The target was the SMC-Scp complex subunit ScpB from Desulfurobacteriaceae, and the binder was an antibody Fv, numbered here sequentially along each chain.

Target sequence: MSSVKRAVEAAVFLSQEPVSEKVLSERLGFDIEEVKKSLEELLKEYSGRGIVLKKVAGGYRFFTAPDLSDTLRSFVEDRPVKLSRHLLEVLAIIAYHQPITKKDIARIRGQNPDGAIKSLLEKGLIEVAGRANTPGRPKLYRTTDAFLYHFGLNSIKELPEISLEEDLNEQS

Starting binder sequence, the first parent sequence: VH: QVQLQQSDAELVKPGASVKISCKASGYTFTSFAIHWAKQKPEQGLEWIGYIEPGDGSTKYNEKFKGKATLTADKSSSTAYMQLNSLTSEDSAVYFCKRRDGPHWGQGTTLTVSS VL: DIQMTQSPASLSVSVGETVTITCRASENNLLLLAWYQQKQGKSPQLLVYAAIIRLDGVPSRFSGSGSGTQYSLKINSLQSEDFGSYYCQHGMKGASTFGGGTRLEIK

Computed backbone of the complex, before any changes:
């Protein structure tokens, strides 16, 4: 394993938030292409392990493997989650209506969600799930496996079964 | 439109069993859990348990283990709750519902009378 | 198992007053907390889900709030149709628990 790759691995592990290729390059003093290559290798090497590397919000972060959520729940059951009310409201909307665009979050919330989306992305609780097949191709957001772990859920199916009015269009 | 239609009121004797039905329509029956709740006159709601119609898995409130048995029939989109060894304490209105969603059955009144 | 404590058990209030009903849960998971209204002889009707999100069609005078283990339903400027019973419900890992209920009566 190269000295660059070892340092990148340690830096991502040390970080509590997603860390970008640029930040890694600048703060560690490595060539950006060597950092990118190291991250590509680490992504592959950590697949299928108890911890995995994921690209979220334009940066990289380690997470526990999603299939271990049940096994690990009791280990962290006494860890309180503290998110601001604004973050919790936006997170709840995403959790119940995912995949969802920023425009639709704003419509349901009645307020601009940009700051909350940025913070939730940085915390690894949501991710970009793709882009809508509508003009402008806006980003779609969804919750992550870290969200499930953080809220003690085995799957998204454990959330209440709330339907939007659009989801009821089959009734005609 | 999502609809949960429950069976009619029942009048039964102590010691008997009863089976209450909850017919679902307007959605994919196997995609959502069906929960059951008990409400005694002038009292609050008690959660009994749920069934996942897709695979038949259940979970019960400890208070109702042995009292209630939850089943589902995918072909008729109907959930059932059987209550055994009835006593006057089982006299109540029973509701089926999709988990914390807006859709409740209309309620089935059970009267256990000697 | 989730323990739920709902207060007050009853309130006698006038039309136009503001009411706050509280629900304390043993676990901190707002995503699974709901508020219901039940009129006499009817099934409960959902008002608020995820502790804070008002269901479409529910009047804006209803609002849910909460964090940690304490959750509230606030009814601003009560209307005559708002009298009835209110319940919180908290589900965790598939299990579900109701609060004891709050009877809201006209003064």
């Amino acid at each position: 394993m190269s000295s660059v790759k070892r340092a990148v691995e340690a830096a991502v592990f040390l970080s509590q938030e997603p860390v970008s290729e640029k930040v890694l390059s600048e703060r560690l003093g490595f060539d950006i292409e060597e950092v990118k290559k190291s991250l590509e290798e680490l992504l592959k090497e950590y697949s299928g392990r108890g911890i995995v590397l994921k690209k979220v919000a334009g940066g990289y972060r380690f997470f526990t493997a999603p299939d271990l959520s049940d096994t690990l729940r009791s280990f962290v059951e006494d860890r309180p989650v503290k998110l601001s009310r604004h973050l919790l409201e936006v997170l709840a909307i995403i959790a119940y209506h995912q995949p969802i665009t920023k425009k639709d979050i704003a419509r349901i919330r009645g307020q601009n969600p940009d700051g909350a989306i940025k913070s939730l992305l940085e915390k690894g609780l949501i991710e970009v799930a793709g882009r809508a097949n509508t003009p402008g191709r806006p980003k779609l957001y969804r919750t992550t496996d870290a969200f499930l772990y953080h809220f003690g859920l085995n799957s998204i199916k454990e959330l209440p079964e709330i339907s939007l009015e659009e989801d009821l269009n089959e009734q005609s | 439109q999502v609809q949960l239609q429950q069976s009619d009121a029942e009048l039964v004797k102590p010691g008997a069993s009863v089976k209450i039905s909850c017919k679902a329509s307007g959605y994919t029956f196997t995609s959502f859990a069906i929960h059951w709740a008990k409400q005694k006159p002038e009292q609050g709601l008690e959660w009994i348990g749920y069934i996942e119609p897709g695979d038949g898995s259940t979970k019960y409130n400890e208070k109702f283990k042995g009292k209630a048995t939850l089943t589902a029939d995918k072909s008729s989109s109907t959930a059932y709750m059987q209550l055994n060894s009835l006593t006057s304490e089982d006299s109540a209105v029973y509701f089926c519902k999709r988990r914390d969603g807006p859709h409740w059955g209309q309620g089935t009144t059970l009267t256990v009378s000697s | 198992d989730i323990q739920m404590t709902q207060s007050p058990a009853s309130l006698s209030v006038s039309v136009g007053e503001t009411v706050t009903i509280t629900c304390r849960a043993s676990e901190n998971n707002l995503l699974l907390l709901a508020w219901y209204q039940q009129k006499q002889g009817k099934s409960p009707q959902l008002l608020v889900y995820a502790a804070i999100i008002r269901l479409d069609g529910v009047p804006s005078r209803f609002s849910g709030s909460g964090s940690g283990t304490q959750y509230s339903l606030k009814i601003n400027s009560l209307q005559s149709e708002d009298f009835g019973s209110y319940y919180c419900q908290h589900g965790m890992k598939g299990a579900s628990t109701f609060g004891g209920g709050t009877r809201l009566e006209i003064k």

All structures and binding outcomes below were computed by a structure prediction model; none was measured in an assay.

The first step was the light-chain swap L30R, which was predicted to weaken binding to the target. Leu30, in CDR-L1, had rested against the target's Leu88. With Arg30 the model gave no reliable placement, so no replacement contact could be read. A likely reason is that a long, charged side chain suited this greasy contact poorly. The parent sequence kept Leu30.

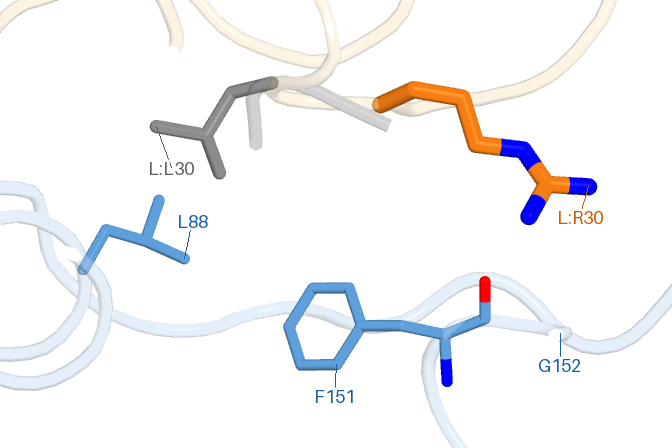
Light-chain L30R laid onto the earlier design's pose, with the old side chain in gray, the new one in orange and the target's Leu88, Phe151 and Gly152 in blue. Here and below, any dashes link polar atoms that lie close in one sampled model; the text goes by what most predictions agree on, which may be fewer bonds.

The next step combined heavy-chain F32H/R99F with light-chain L32N/K93G; set against the parent sequence, the computed result was negative for binding. Heavy-chain Arg99, in CDR-H3, had hydrogen-bonded through its side chain to the backbone of the target's Glu158 and lain against that residue. Light-chain Leu32 (CDR-L1) had covered Leu159 and Pro160, light-chain Lys93 (CDR-L3) had touched Arg73, and heavy-chain Phe32 (CDR-H1) had only grazed Glu161. Phenylalanine at 99 could not supply arginine's charge or hydrogen bond, which may have contributed, but the four swaps were not separated. All four were dropped.

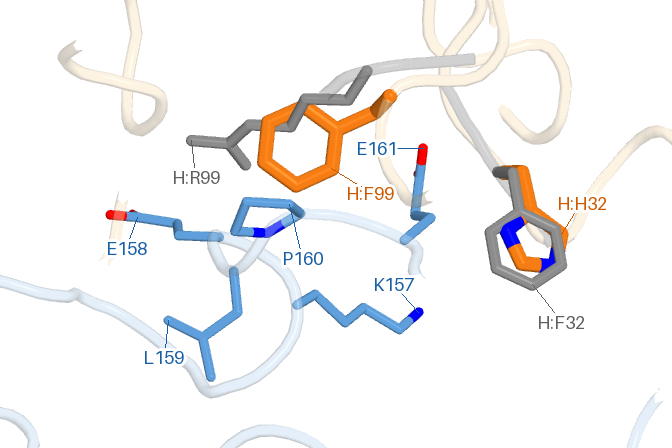
Heavy-chain F32H and R99F laid onto the earlier design's pose, with target residues Lys157, Glu158, Leu159, Pro160 and Glu161.

For the light-chain swap L31K, the binding call was a predicted weakening relative to the parent sequence. Leu31, in CDR-L1, had sat among the target's Ala92, Phe147, Phe151 and Leu159, while its own backbone hydrogen-bonded to Tyr96. Lysine probably put a positive charge where the surroundings were mostly nonpolar. Leu31 stayed.

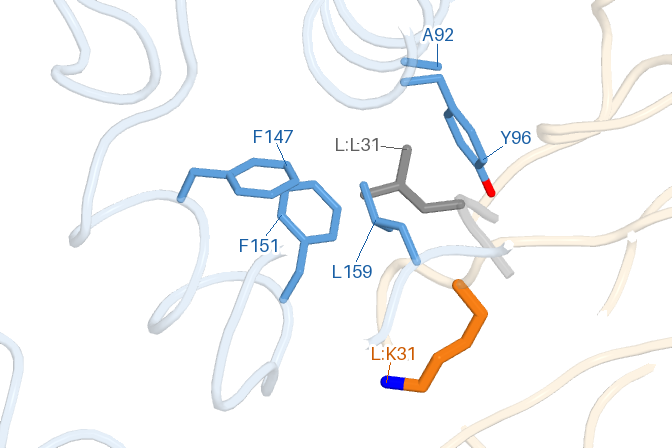
Light-chain L31K laid onto the earlier design's pose, with target residues Ala92, Tyr96, Phe147, Phe151 and Leu159.

It was heavy-chain S31T/F32Y with light-chain Y49L/I53P whose consequences came next: predicted binding worsened. Light-chain Tyr49, a framework residue, had lain against the target's Tyr96 and Ile162 and hydrogen-bonded to His97. Ile53, in CDR-L2, had touched Ala92 and Ile93. The two heavy-chain positions, both in CDR-H1, had offered little: Ser31 had no lasting contact and Phe32 a marginal one with Glu161. Leucine at 49 lacked both the aromatic ring and the hydroxyl, a plausible part of the loss, though the bundle hid each share. The parent sequence was unchanged.

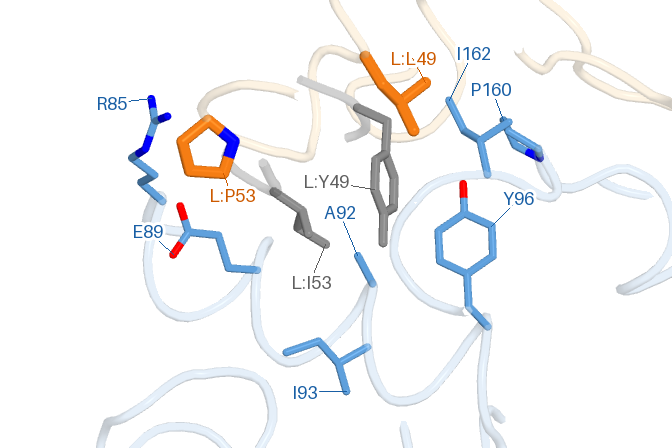
Light-chain Y49L and I53P, with target residues Arg85, Glu89, Ala92, Ile93, Tyr96, Pro160 and Ile162.

The outcome of light-chain N28G/Y49F/I53P for engagement of the target was a predicted loss. Asn28, in CDR-L1, had made no lasting contact, whereas Tyr49 and Ile53 had held the contacts just described. Phenylalanine kept the ring at 49 but not the hydroxyl, so losing the hydrogen bond to His97 may have mattered. Proline at 53 remained an equally open suspect. None of the three was carried forward.

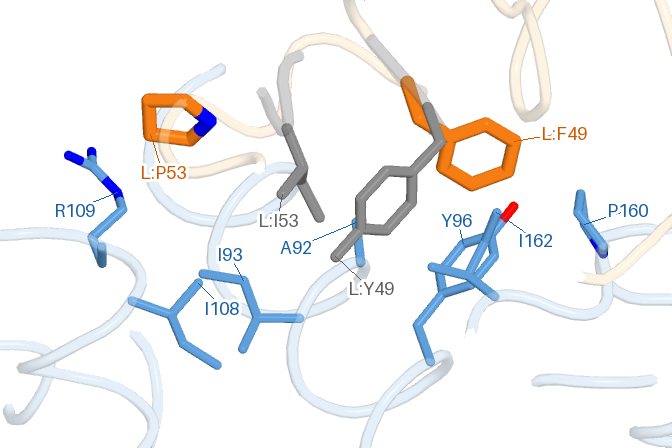
Light-chain Y49F and I53P laid onto the earlier design's pose, with target residues Ala92, Ile93, Tyr96, Ile108, Arg109, Pro160 and Ile162.

Introduced into this binder, heavy-chain D100G/G101R with light-chain Y49F was a predicted setback for binding. Heavy-chain Asp100 and Gly101, both in CDR-H3, had made only marginal contacts, the first with the target's Ile162 and the second with Glu161 and Ile162. Tyr49 was the substantial contact among the three, and its missing hydroxyl was again a possible cause. An arginine introduced near Glu161 did not rescue the combination. The parent sequence stood.

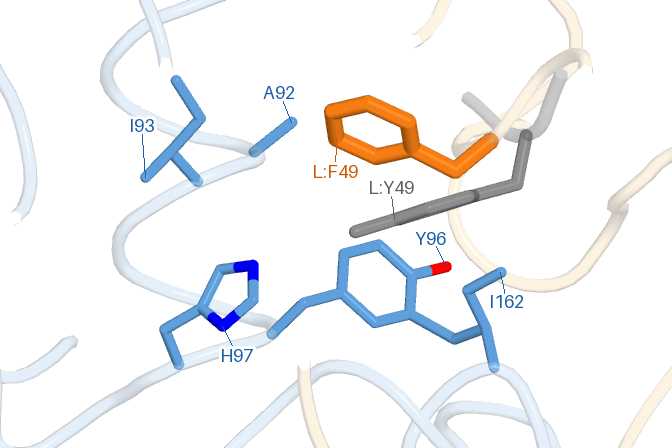
Light-chain Y49F, with target residues Ala92, Ile93, Tyr96, His97 and Ile162.

The light-chain swap L30Y was predicted to weaken binding to the target. It replaced the same Leu30 that had met the target's Leu88, this time with an uncharged aromatic residue. Charge could not be the explanation here; tyrosine's greater bulk may have been. Leu30 was retained.

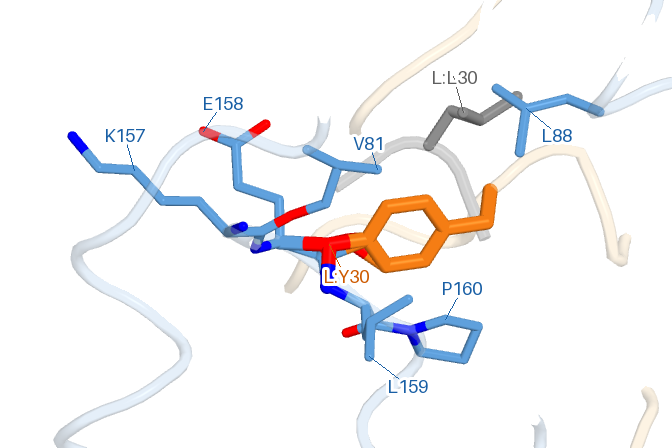
Light-chain L30Y, with target residues Val81, Leu88, Lys157, Glu158, Leu159 and Pro160.

Set against the parent sequence, the light-chain swap I52L was computed as positive for binding. Ile52, in CDR-L2, had touched the target's Glu89; Leu52 reached both Glu89 and Leu88. The predicted pose also shifted, and light-chain Leu30 gained a contact with Phe151. Leucine is the same size as isoleucine but branches differently, which may have let it meet Leu88. I52L entered the parent sequence.

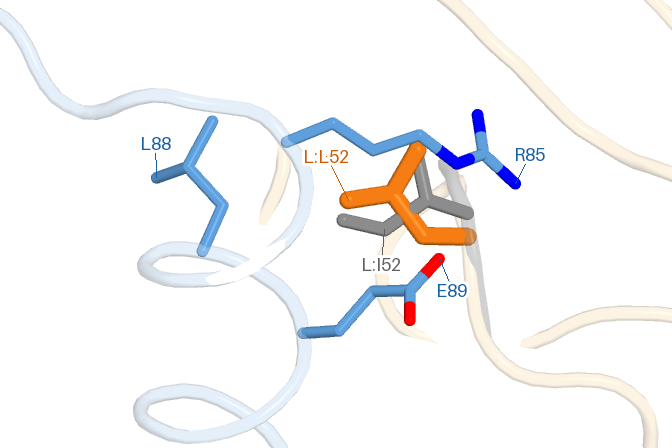
Light-chain I52L, with the old binder laid onto the new pose and target residues Arg85, Leu88 and Glu89.

For light-chain L31M/Y49R/L52P, the binding call was a large predicted weakening relative to the parent sequence. The swaps replaced three contact residues together: Leu31 in its nonpolar surroundings, Tyr49 beside Tyr96, His97 and Ile162, and the newly adopted Leu52 against Leu88 and Glu89. Arginine lacked tyrosine's ring and proline was smaller than leucine, so lost contact was a reasonable inference, without a way to rank the three. All were discarded.

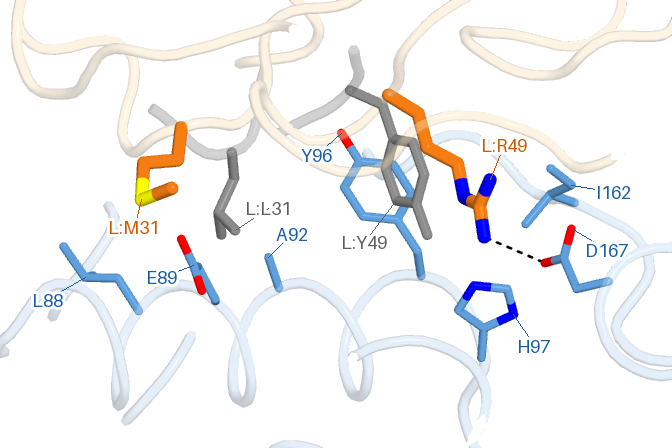
Light-chain L31M and Y49R, with target residues Leu88, Glu89, Ala92, Tyr96, His97, Ile162 and Asp167.

It was the light-chain swap Y49W, made alone, whose consequences were computed next: predicted binding worsened greatly. Tyr49 still touched Tyr96 and Ile162 and hydrogen-bonded to His97 in the parent sequence. Tryptophan was aromatic too, but larger and without the hydroxyl, so an aromatic ring was evidently not enough. Tyr49 stayed.

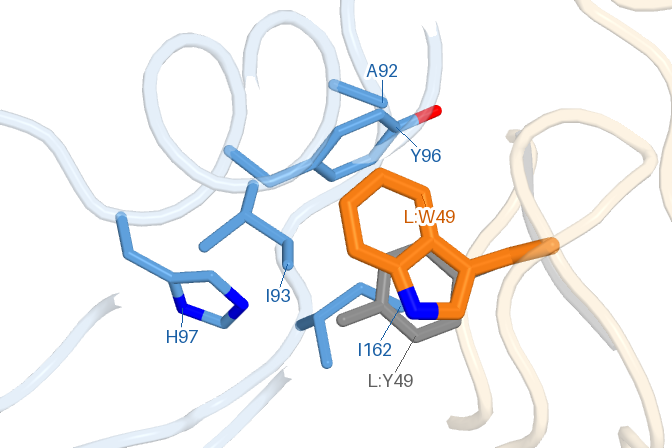
Light-chain Y49W laid onto the earlier design's pose, with target residues Ala92, Ile93, Tyr96, His97 and Ile162.

The outcome of the light-chain swap L31I for engagement of the target was a large predicted loss. Leu31 contacted Ala92, Tyr96, Phe147, Phe151 and Leu159, and its backbone hydrogen bond to Tyr96 was in place. Isoleucine is just as greasy and the same size, so the cause may have lain in its different branching; the contacts alone did not settle it. Leu31 was kept.

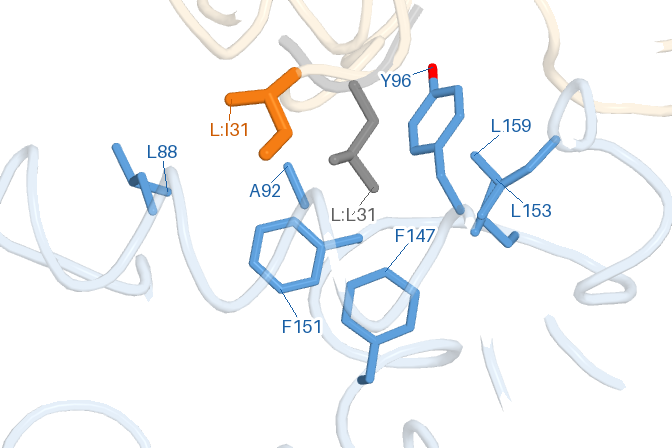
Light-chain L31I, with target residues Leu88, Ala92, Tyr96, Phe147, Phe151, Leu153 and Leu159.

Introduced into this binder, light-chain N29W/L30E/L32H/Y49H was a large predicted setback for binding. Asn29, in CDR-L1, had hydrogen-bonded through its side chain to the backbone of Phe151. Leu30 had touched Phe151, Leu32 had touched Leu159, and Tyr49 had held its usual site. Replacing two leucines with more polar residues probably suited these nonpolar contacts badly, but no single swap could be blamed. The parent sequence was left as it was.

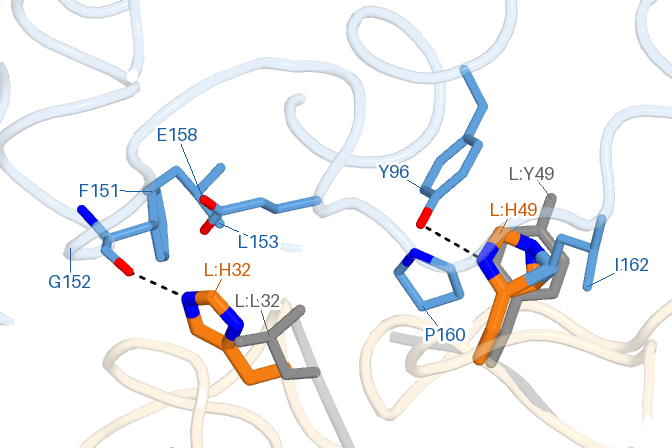
Light-chain L32H and Y49H, with target residues Tyr96, Phe151, Gly152, Leu153, Glu158, Pro160 and Ile162.

Heavy-chain F32D/P102V with light-chain K93N/G94F was predicted to strengthen binding to the target by a large margin. In CDR-L3, Phe94 gained a contact with the target's Glu158 where Gly94 had none, while Asn93 kept only a trace of Lys93's contact with that residue. In CDR-H3, Val102 lightly met Ile162; in CDR-H1, Asp32 had no lasting contact. The pose shifted, and heavy-chain Asp100 lost its contact with Pro160. Phe94's added surface may have helped, but the contacts did not explain so large a gain, and the swaps were not separated. All four joined the parent sequence.

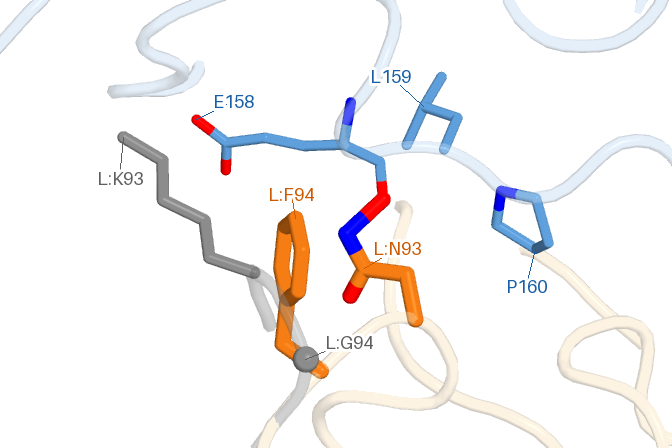
Light-chain K93N and G94F, with the old binder laid onto the new pose and target residues Glu158, Leu159 and Pro160.

Set against the parent sequence, heavy-chain D100G with light-chain G91S/L55I was computed as positive for binding. The contacts hardly changed: position 100 still brushed Pro160, Glu161 and Ile162, position 55 (CDR-L2) still brushed Ile162, and position 91 (CDR-L3) still had no lasting contact. Heavy-chain Asp32 now lay near Glu161, a pairing of like charges that would not itself be expected to help. Removing Asp100's negative charge near Glu161 may have eased repulsion, but this was not isolated, and the contacts left the gain largely unexplained. All three swaps were adopted.

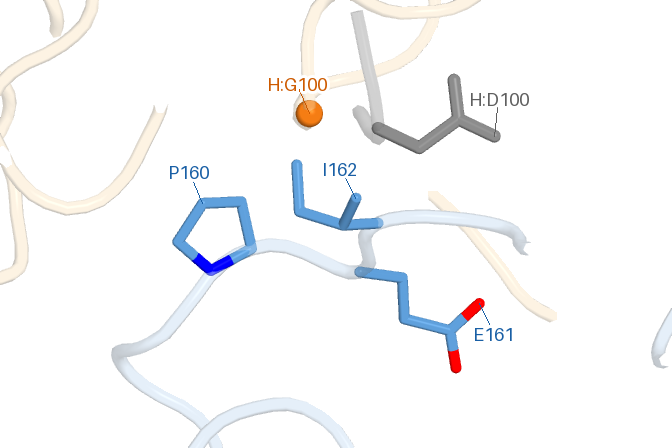
Heavy-chain D100G, with target residues Pro160, Glu161 and Ile162.

For the light-chain swap N29T, the binding call was a large predicted weakening relative to the parent sequence. Asn29 had hydrogen-bonded to the backbone of Phe151 and rested against that residue; Thr29 made no lasting contact, and the pose shifted. Threonine's shorter side chain, without asparagine's amide, probably could not replace the interaction. Asn29 remained.

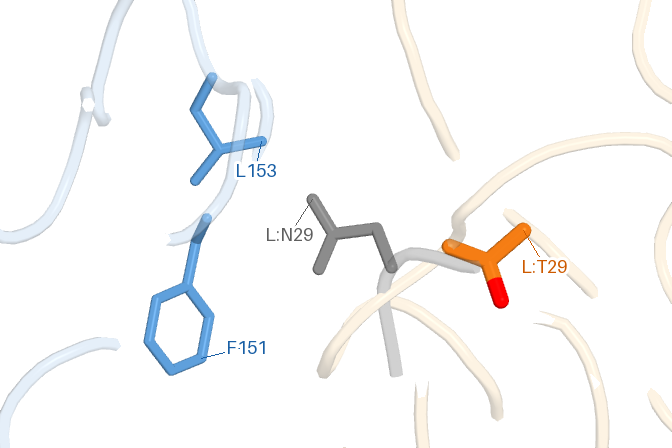
Light-chain N29T, with target residues Phe151 and Leu153.

The best design overall was therefore the parent sequence carrying light-chain I52L, K93N, G94F, L55I and G91S and heavy-chain F32D, P102V and D100G. It was predicted to bind far better than the starting sequence, through a confidently modelled interface.

Final binder sequence: VH: QVQLQQSDAELVKPGASVKISCKASGYTFTSDAIHWAKQKPEQGLEWIGYIEPGDGSTKYNEKFKGKATLTADKSSSTAYMQLNSLTSEDSAVYFCKRRGGVHWGQGTTLTVSS VL: DIQMTQSPASLSVSVGETVTITCRASENNLLLLAWYQQKQGKSPQLLVYAALIRIDGVPSRFSGSGSGTQYSLKINSLQSEDFGSYYCQHSMNFASTFGGGTRLEIK

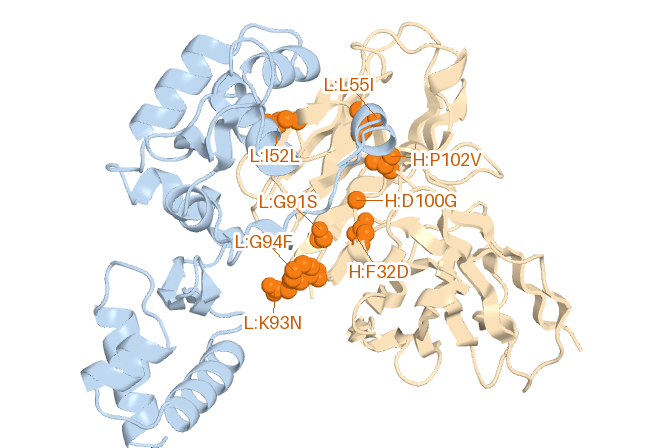
The whole final complex, with the target in pale blue, the binder in pale orange and the side chains that differ from the start as orange spheres.

The predictions favored a light chain that presented closely matched nonpolar and aromatic residues to this target. Position 31 called for leucine among Ala92, Phe147 and Phe151: lysine and even isoleucine failed alone. Position 49 called for tyrosine, against Tyr96 and Ile162 with a hydrogen bond to His97; tryptophan failed alone, and every bundle that altered this residue lost. Position 29 favored asparagine, whose side chain held the backbone of Phe151. Position 30 favored leucine over arginine or tyrosine, and position 52 favored leucine over isoleucine, against Leu88 and Glu89.

On the heavy chain, Arg98 was modelled in a salt bridge with Glu161 and a hydrogen bond to Ser163, and Arg99 in hydrogen bonds to the backbone of Lys157 and Glu158. Keeping both looked prudent, although Arg98 was never varied and Arg99 only within a bundle. Phe94 on the light chain, against Lys157 and Glu158, was a promising addition whose separate effect remained unknown. The predictions advised against charge at light-chain position 31 or 30, and against treating similar residues as interchangeable at 31 and 49. Proline at light-chain 52 or 53 was also best avoided, with less certainty, since it was tried only alongside other swaps. Heavy-chain Asp32, close to the like-charged Glu161, came with a winning bundle but should not be read as a favorable contact.